Side-chain swaps in a minibinder against a CheX-like domain

The target is a chemotaxis phosphatase CheX-like domain-containing protein from Pseudomonadota.

Target sequence: MIISPNARDSLERMAVQGLRDAFARPDGGLPDVARVDDPGQGAGSHMVVLMIVSNHLRLVMALHVPDTAASRAYFVPQGLPAGTAAERDRVFRDALSERGNMCCGMVNRALGRFFRHTGMSTPHTIDSRSGPHLRALPHQHLAHFELAAGDAVIVRASLCVDAHEPLDFDWHDEAPAETAGELELF

Starting binder sequence: SADEILDILGKALRKILGFDENEVKSVRLLFQFMVRFDVTIDEILDAVIEVLEKAGSNDMADKLENSKDELVEILGKHPDKRQKFKDKYSKN

Backbone model:
């Protein structure tokens, strides 16, 4: 297999850790993250898409966020501003994009332990009906996850990996103690 | 910015193919996802068309295929922007 079982499991652990980091509550509470078979497609959902690429692989994550009272309370705990519906929607989408950027940054740092010179996209918010296009991307590994806060699903995530060469590595979720920051050039 | 080539593509998709905002965003993302150091614009567009076909978006795929040569010509007029895009998303 072009992606070894260790690399596959490592990529899933990176994605799960990225989701936990990005969606942690201010008090440090973490959402429940579970692997699921159904990527989810809901009317009224936003999709935040992020990509990390190198000569070795393309990694795409898609985060499907339902536009519900539970999601809004989770992502904008201070409440959405009084104003037009368009202004409230923009604030919600900006909050989702910020969480997408945090997720992407964590996964990119984890990949950087094994691959030189990764490129990272700015997270994009698009209509969740584009989900089939992402599932049709060339890939050797496709996995889906569900994040819940209590009884409410707040995110459904998909991980889509296309390897350009054989991948074999072993990564485990660790505290980010080595991110001193002073030499993280390029 | 490194994304200028995507803006040029987006304008062409709207003007020439009549794509709506969601279709433009989808094709821009797919184009970005297919970039590699060693692939041409023609090859990237072929990969995007194949993804759209596999996803069942055959109307979009057909429109792109029919206008592919024109899109390649338009994007080919911006070699500096094309290189900046590749450098960001397909490092060697």
């Amino acid at each position: 297999m072009i992606i070894s079982p260790n690399a596959r499991d490592s990529l899933e652990r990176m994605a799960v850790q990225g989701l936990r980091d990005a969606f942690a509550r201010p008090d440090g509470g973490l959402p429940d993250v579970a692997r699921v078979d159904d990527p989810g497609q809901g009317a009224g959902s936003h999709m935040v898409v992020l990509m990390i690429v190198s000569n070795h692989l393309r990694l795409v994550m898609a985060l499907h966020v339902p536009d519900t009272a539970a999601s809004r309370a989770y992502f904008v705990p201070q409440g959405l501003p009084a104003g037009t519906a368009a202004e409230r929607d923009r604030v919600f989408r900006d909050a989702l994009s910020e969480r997408g950027n945090m997720c992407c940054g964590m996964v990119n740092r984890a990949l950087g332990r094994f691959f030189r010179h990764t490129g990272m996209s700015t997270p994009h918010t698009i209509d969740s009906r584009s989900g089939p296009h992402l599932r049709a991307l060339p890939h050797q590994h496709l996995a889906h996850f569900e994040l819940a806060a209590g009884d409410a699903v707040i995110v459904r995530a998909s991980l889509c990996v296309d390897a350009h060469e054989p991948l074999d590595f072993d990564w485990h979720d660790e505290a980010p103690a080595e991110t001193a920051g002073e030499l993280e050039l390029f | 910015s490194a994304d200028e080539i995507l803006d040029i593509l987006g304008k062409a998709l709207r003007k020439i193919l009549g794509f709506d905002e969601n279709e433009v965003k989808s094709v821009r993302l797919l184009f970005q996802f297919m970039v590699r150091f060693d692939v041409t614009i023609d090859e990237i567009l072929d990969a995007v068309i194949e993804v759209l076909e596999k996803a069942g978006s055959n109307d979009m795929a057909d429109k792109l295929e029919n206008s592919k040569d024109e899109l390649v010509e338009i994007l080919g007029k911006h070699p500096d922007k094309r290189q900046k895009f590749k450098d960001k998303y397909s490092k060697n």

All structures and binding outcomes here are computed predictions, not measurements.

1. Relative to the starting sequence, Q32M makes the predicted interaction stronger. In binder helix 2, Gln32 touches only the target's Met51, whereas methionine also reaches Ser121 and His124. A flexible, nonpolar side chain probably suits this patch better than an amide. This variant becomes the parent sequence.

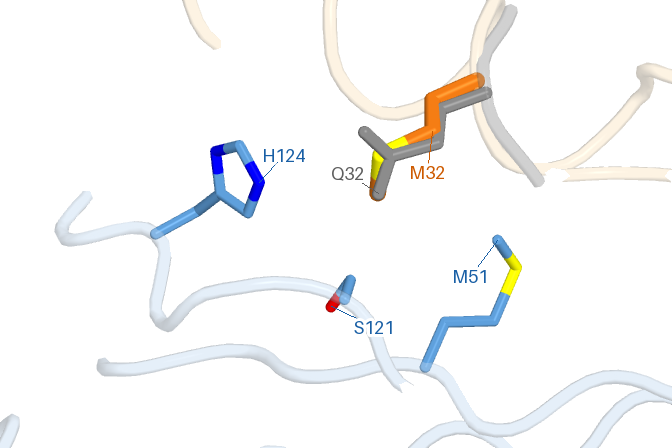
Q32M beside target Met51, Ser121 and His124, with the old side chain gray, the new one orange and target residues blue. In every panel, a dashed line is a polar contact in that particular model; the text counts only contacts that most of the models share.

2. The K25Q/A55N variant shows much poorer predicted binding. Gln25 keeps lysine's contact with target Ile126, and Asn55, in helix 3, adds a hydrogen bond to target His133. However, the binder shifts, and its Asn22 loses hydrogen bonds to target Asp127 and Ser130. The local gain apparently cannot offset the wider disturbance.

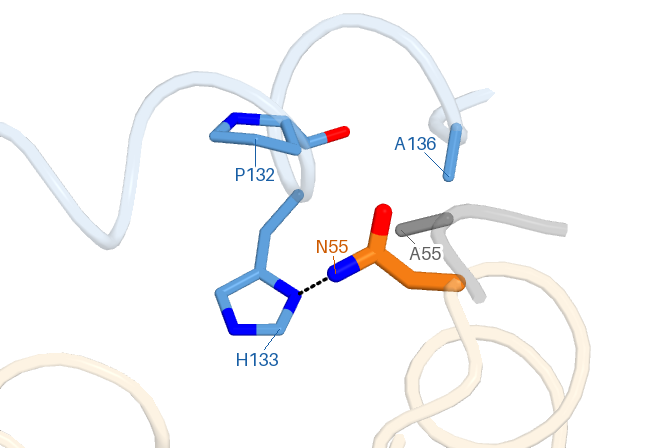
A55N beside target Pro132, His133 and Ala136.

3. With N22S/M32Q, predicted affinity falls. The shorter Ser22 lacks asparagine's hydrogen bonds to target Asp127 and Ser130, while the restored Gln32 gives up target Ser121 and His124. The result agrees with variant 1, though both swaps may contribute.

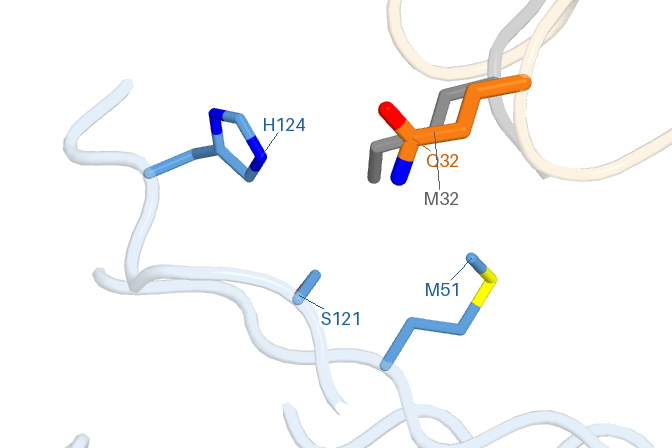
M32Q beside target Met51, Ser121 and His124.

4. The F33W/V51F change seems to hurt modelled binding badly. In the parent sequence, Phe33 lies against the target's nonpolar Val49, Met51, Val60, Leu134 and Leu137, and binder Val51 meets target Ala136 and Leu137. Enlarging both may crowd this surface, but the variant cannot be placed reliably, so its contacts are unknown.

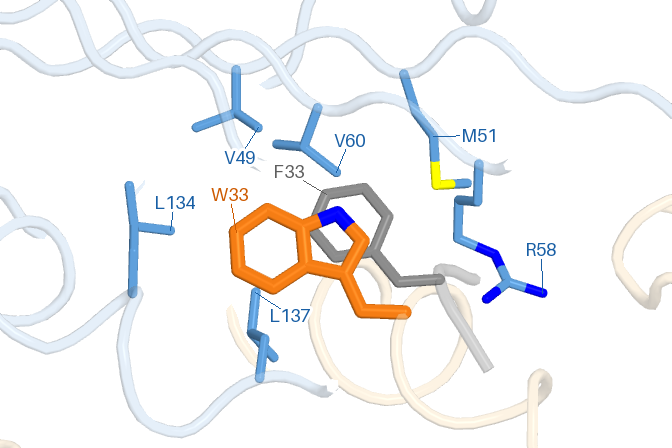
F33W among target Val49, Met51, Val60, Leu134 and Leu137.

5. Relative to the parent sequence, S26H/F33V makes the computed interaction far weaker. His26 preserves serine's hydrogen bond to target Ser130 and adds packing, but Val33 falls short of target Val49, Val60 and Leu134. Binder Asn22 also loses its hydrogen bonds. An underfilled hydrophobic patch and crowding at position 26 are both plausible causes.

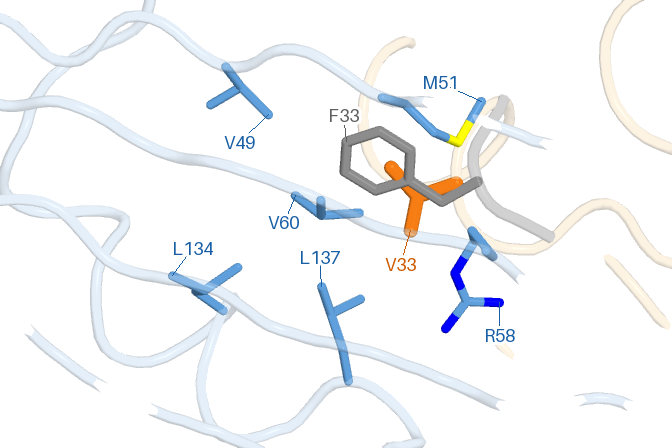
F33V among target Val49, Met51, Val60, Leu134 and Leu137.

6. The F33V/V51Y variant shows much poorer predicted binding. No dependable bound arrangement emerges to explain why. Valine may leave the space around the former Phe33 unfilled, while tyrosine may be too bulky where binder Val51 meets target Ala136 and Leu137.

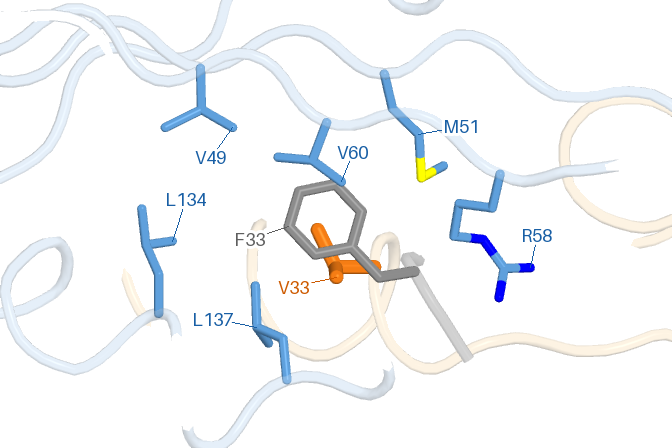
F33V with target Met51, Arg58, Val60 and Leu137.

7. With K25W/R36K, expected affinity drops. Trp25 rests against target His124 instead of Ile126. In the loop after helix 2, Lys36 loses arginine's packing against target His164. Since lysine keeps the positive charge, any cost at this position may reflect the loss of arginine's reach and flat guanidinium group.

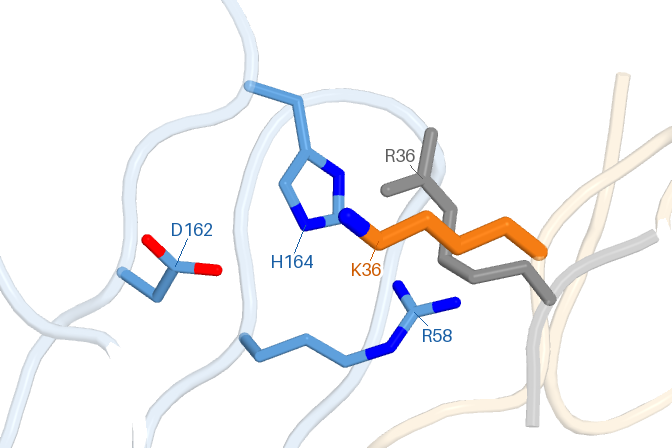
R36K near target Arg58, Asp162 and His164.

8. The N22Y change seems to do little to predicted binding. Tyrosine exchanges asparagine's hydrogen bonds for packing against target Asp127, Arg129 and Ser130, while some packing elsewhere disappears. Gains and losses presumably balance, and the parent sequence still carries only Q32M.

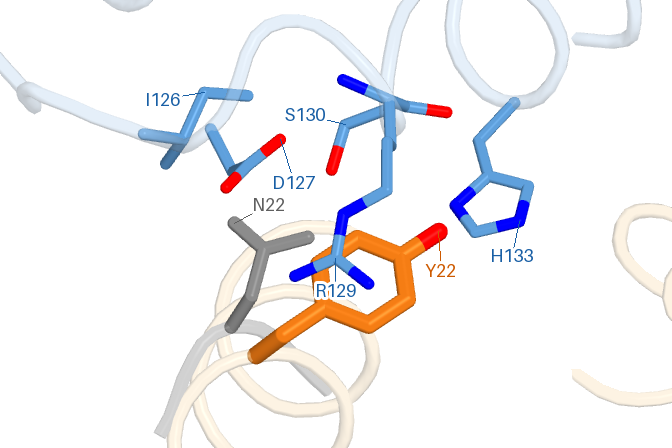
N22Y beside target Asp127, Arg129 and Ser130.

9. Relative to the parent sequence, S26W makes the modelled interaction weaker. Tryptophan reaches target Met47, Ile126, Gly131 and Pro132 but sacrifices serine's hydrogen bond to Ser130. Binder Leu30 also parts from target His133 and Leu137, suggesting that the large ring makes its contacts at a neighbor's expense.

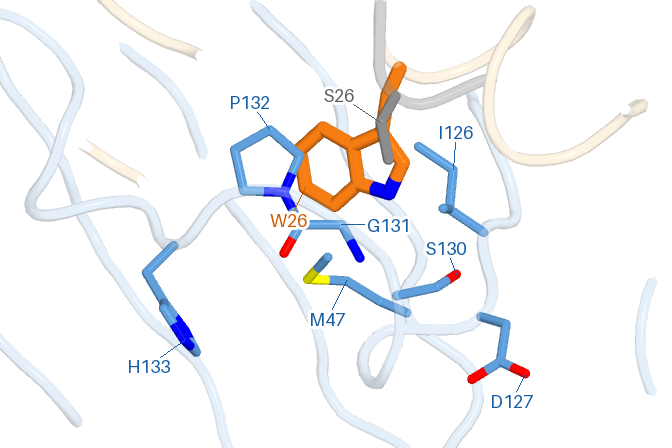
S26W among target Met47, Ile126, Ser130, Gly131 and Pro132.

10. The F33I/K91R variant shows better predicted binding. Ile33 retains phenylalanine's contacts with target Met51, Val60 and Leu137, though not Val49 or Leu134. Near the binder's C-terminus, where Lys91 only grazes the target, arginine lies against target Val53, Ser54 and His117 and hydrogen-bonds to the His117 backbone. Neither swap can be credited alone, and both enter the parent sequence.

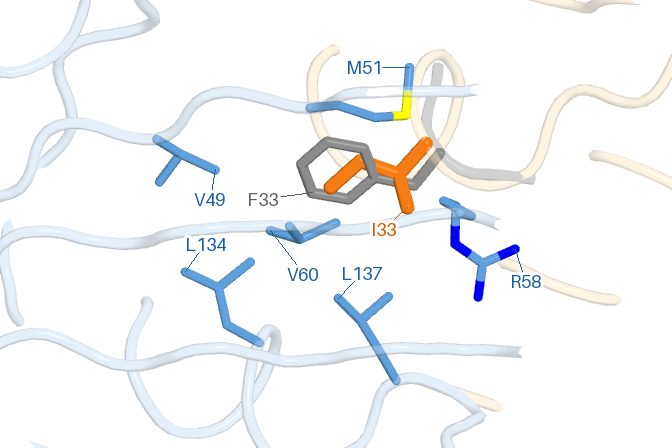
F33I among target Met51, Arg58, Val60 and Leu137.

11. With L30R/V51M, predicted affinity falls sharply. In the parent sequence, Leu30 and Val51 both touch target His133, and Val51 also meets Ala136 and Leu137. The variant yields no trustworthy complex, but a charge and longer side chains may be hard to accommodate in this largely nonpolar cluster.

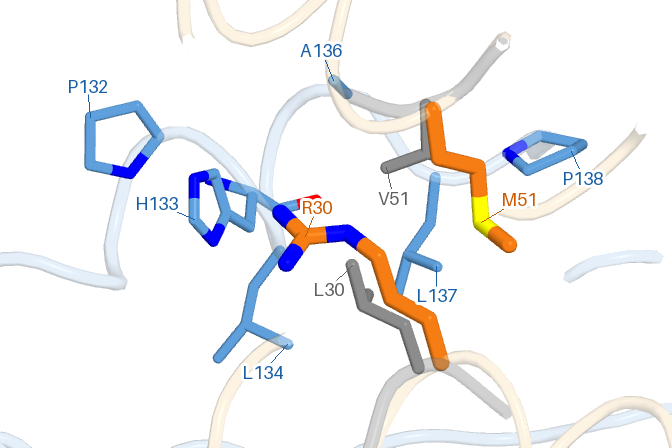
L30R/V51M laid onto the parent sequence's pose, near target His133, Ala136 and Leu137.

12. The M34L/L52F change seems to leave computed binding about the same. Leu34 keeps methionine's contact with target Pro138 and adds Leu137, while Phe52, like leucine, touches target His133. Binder Asn22 loses its hydrogen bonds, perhaps cancelling the extra packing. Neither swap is kept.

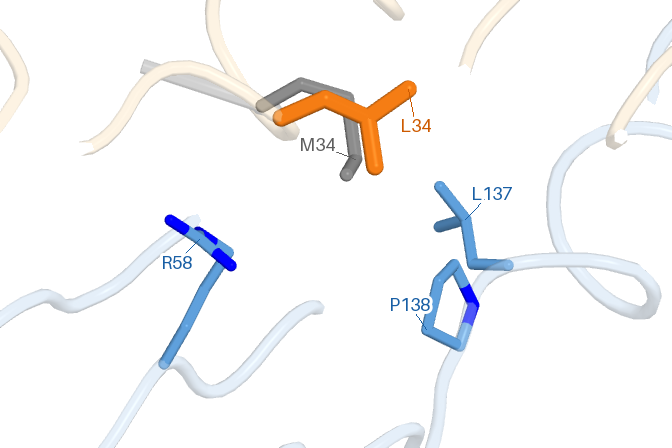
M34L beside target Arg58, Leu137 and Pro138.

13. Relative to the parent sequence, N22S/K25E makes the predicted interaction weaker. Ser22 again fails to hydrogen-bond to target Asp127 and Ser130, and Glu25 loses lysine's packing against target Ile126. Together, the swaps probably loosen the early part of helix 2 from the target.

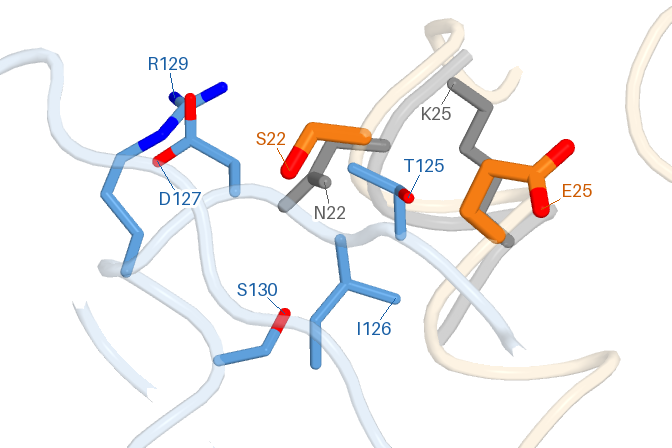
N22S/K25E near target Ile126, Asp127 and Ser130.

14. The L29V variant shows essentially unchanged predicted binding. Valine maintains leucine's contacts with target Val49 and His124 and also touches Ile126. This helix 2 position appears to accept either aliphatic side chain, and the parent sequence retains leucine.

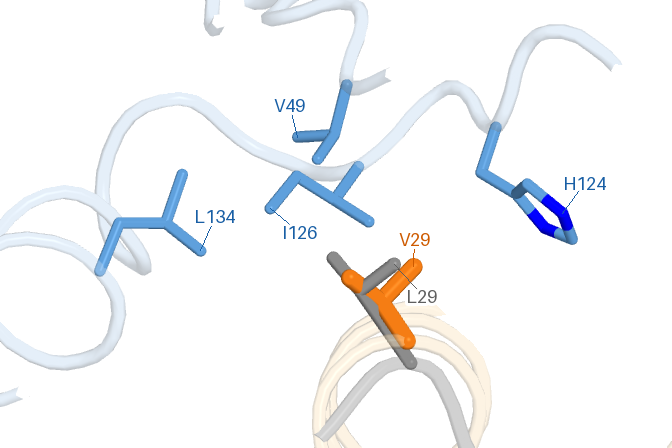
L29V beside target Val49, His124 and Ile126.

15. With N22S/L30V, expected affinity drops steeply. The hydrogen bonds of Asn22 vanish, and Val30 only brushes target His133, where leucine packs. Binder Met32 also loses target Met51 and Ser121, so shortening both side chains may unsettle much of helix 2.

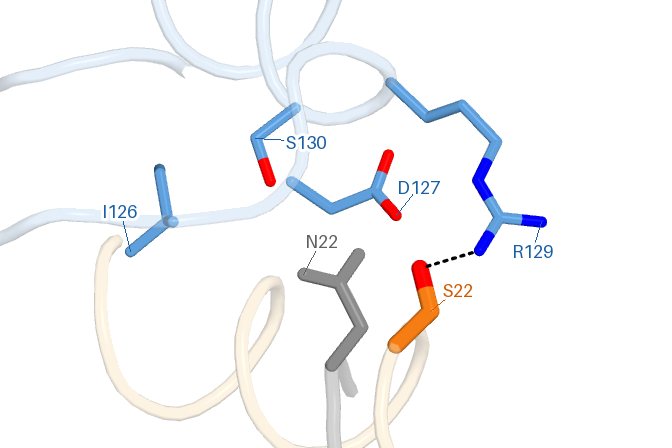
N22S near target Asp127, Arg129 and Ser130.

16. The N22Y/K54R change seems to help predicted binding. Tyr22 replaces asparagine's hydrogen bonds with packing against target Asp127, Arg129, Ser130 and His133. In helix 3, Arg54 hydrogen-bonds to the backbone of target Ala136, which lysine scarcely reaches. The neutral result of variant 8 hints that Arg54 matters, but that swap was made in a different parent sequence, so credit remains with the pair. Both are carried forward.

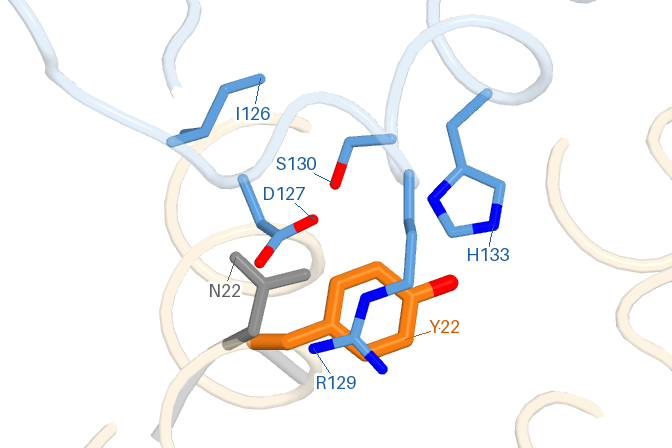
N22Y beside target Asp127, Arg129, Ser130 and His133.

17. Relative to the parent sequence, L30N/R91S makes the modelled interaction far weaker. Polar Asn30 loses leucine's packing against target His133, and binder Tyr22 also leaves that histidine. Ser91 gives up target Asn55 but still touches Val53 and Ser54, adding a hydrogen bond to the Ser54 backbone. The contacts suggest damage around His133, although the swaps are not tested separately.

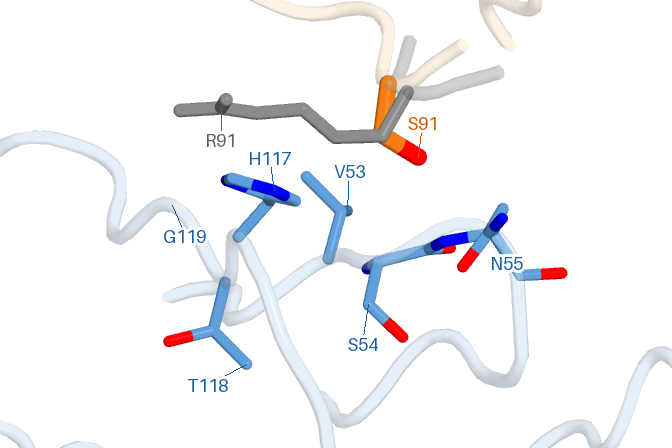
R91S near target Val53, Ser54, Asn55 and His117.

The best design is variant 16, which carries N22Y/Q32M/F33I/K54R/K91R. It has a confidently modelled interface and is predicted to bind far better than the starting sequence.

Final binder sequence: SADEILDILGKALRKILGFDEYEVKSVRLLFMIMVRFDVTIDEILDAVIEVLERAGSNDMADKLENSKDELVEILGKHPDKRQKFKDKYSRN

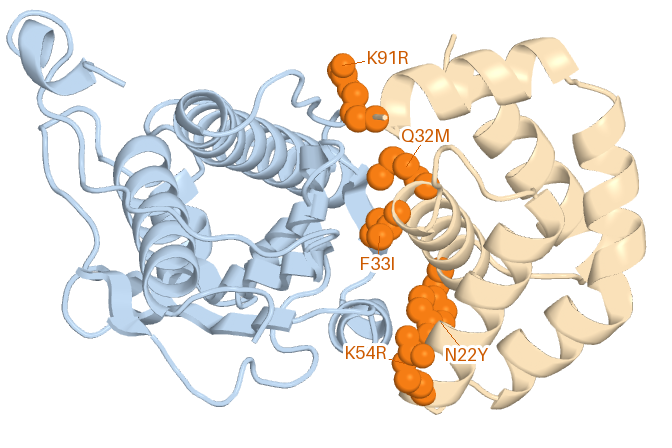
The final complex, with the target pale blue, the binder pale orange and side chains that differ from the start as orange spheres.

The predictions favor a binder that lays a nonpolar helix face across the target's Val49, Met51, Val60, His124 and Leu137. On the binder, this means leucine or valine at 29, methionine at 32, and isoleucine or phenylalanine at 33. Target His133 forms a second center, packed by binder Leu30, Val51, Leu52, Ala55 and Met60 and hydrogen-bonded by Ser26 and Ser57.

At the rim, the predictions favor tyrosine or asparagine at binder position 22, facing target Asp127 and Ser130. Arginines provide reach: in the final model, Arg36 forms a salt bridge with target Asp162, Arg54 bonds to the backbone of target Ala136, and Arg91 lies along target Val53 to Asn55.

The predictions argue against tryptophan at binder position 26. With less certainty, because the evidence comes from paired swaps, they also argue against serine at 22, valine or tryptophan at 33, a shorter, polar or charged residue at 30, and bulkier replacements for Val51.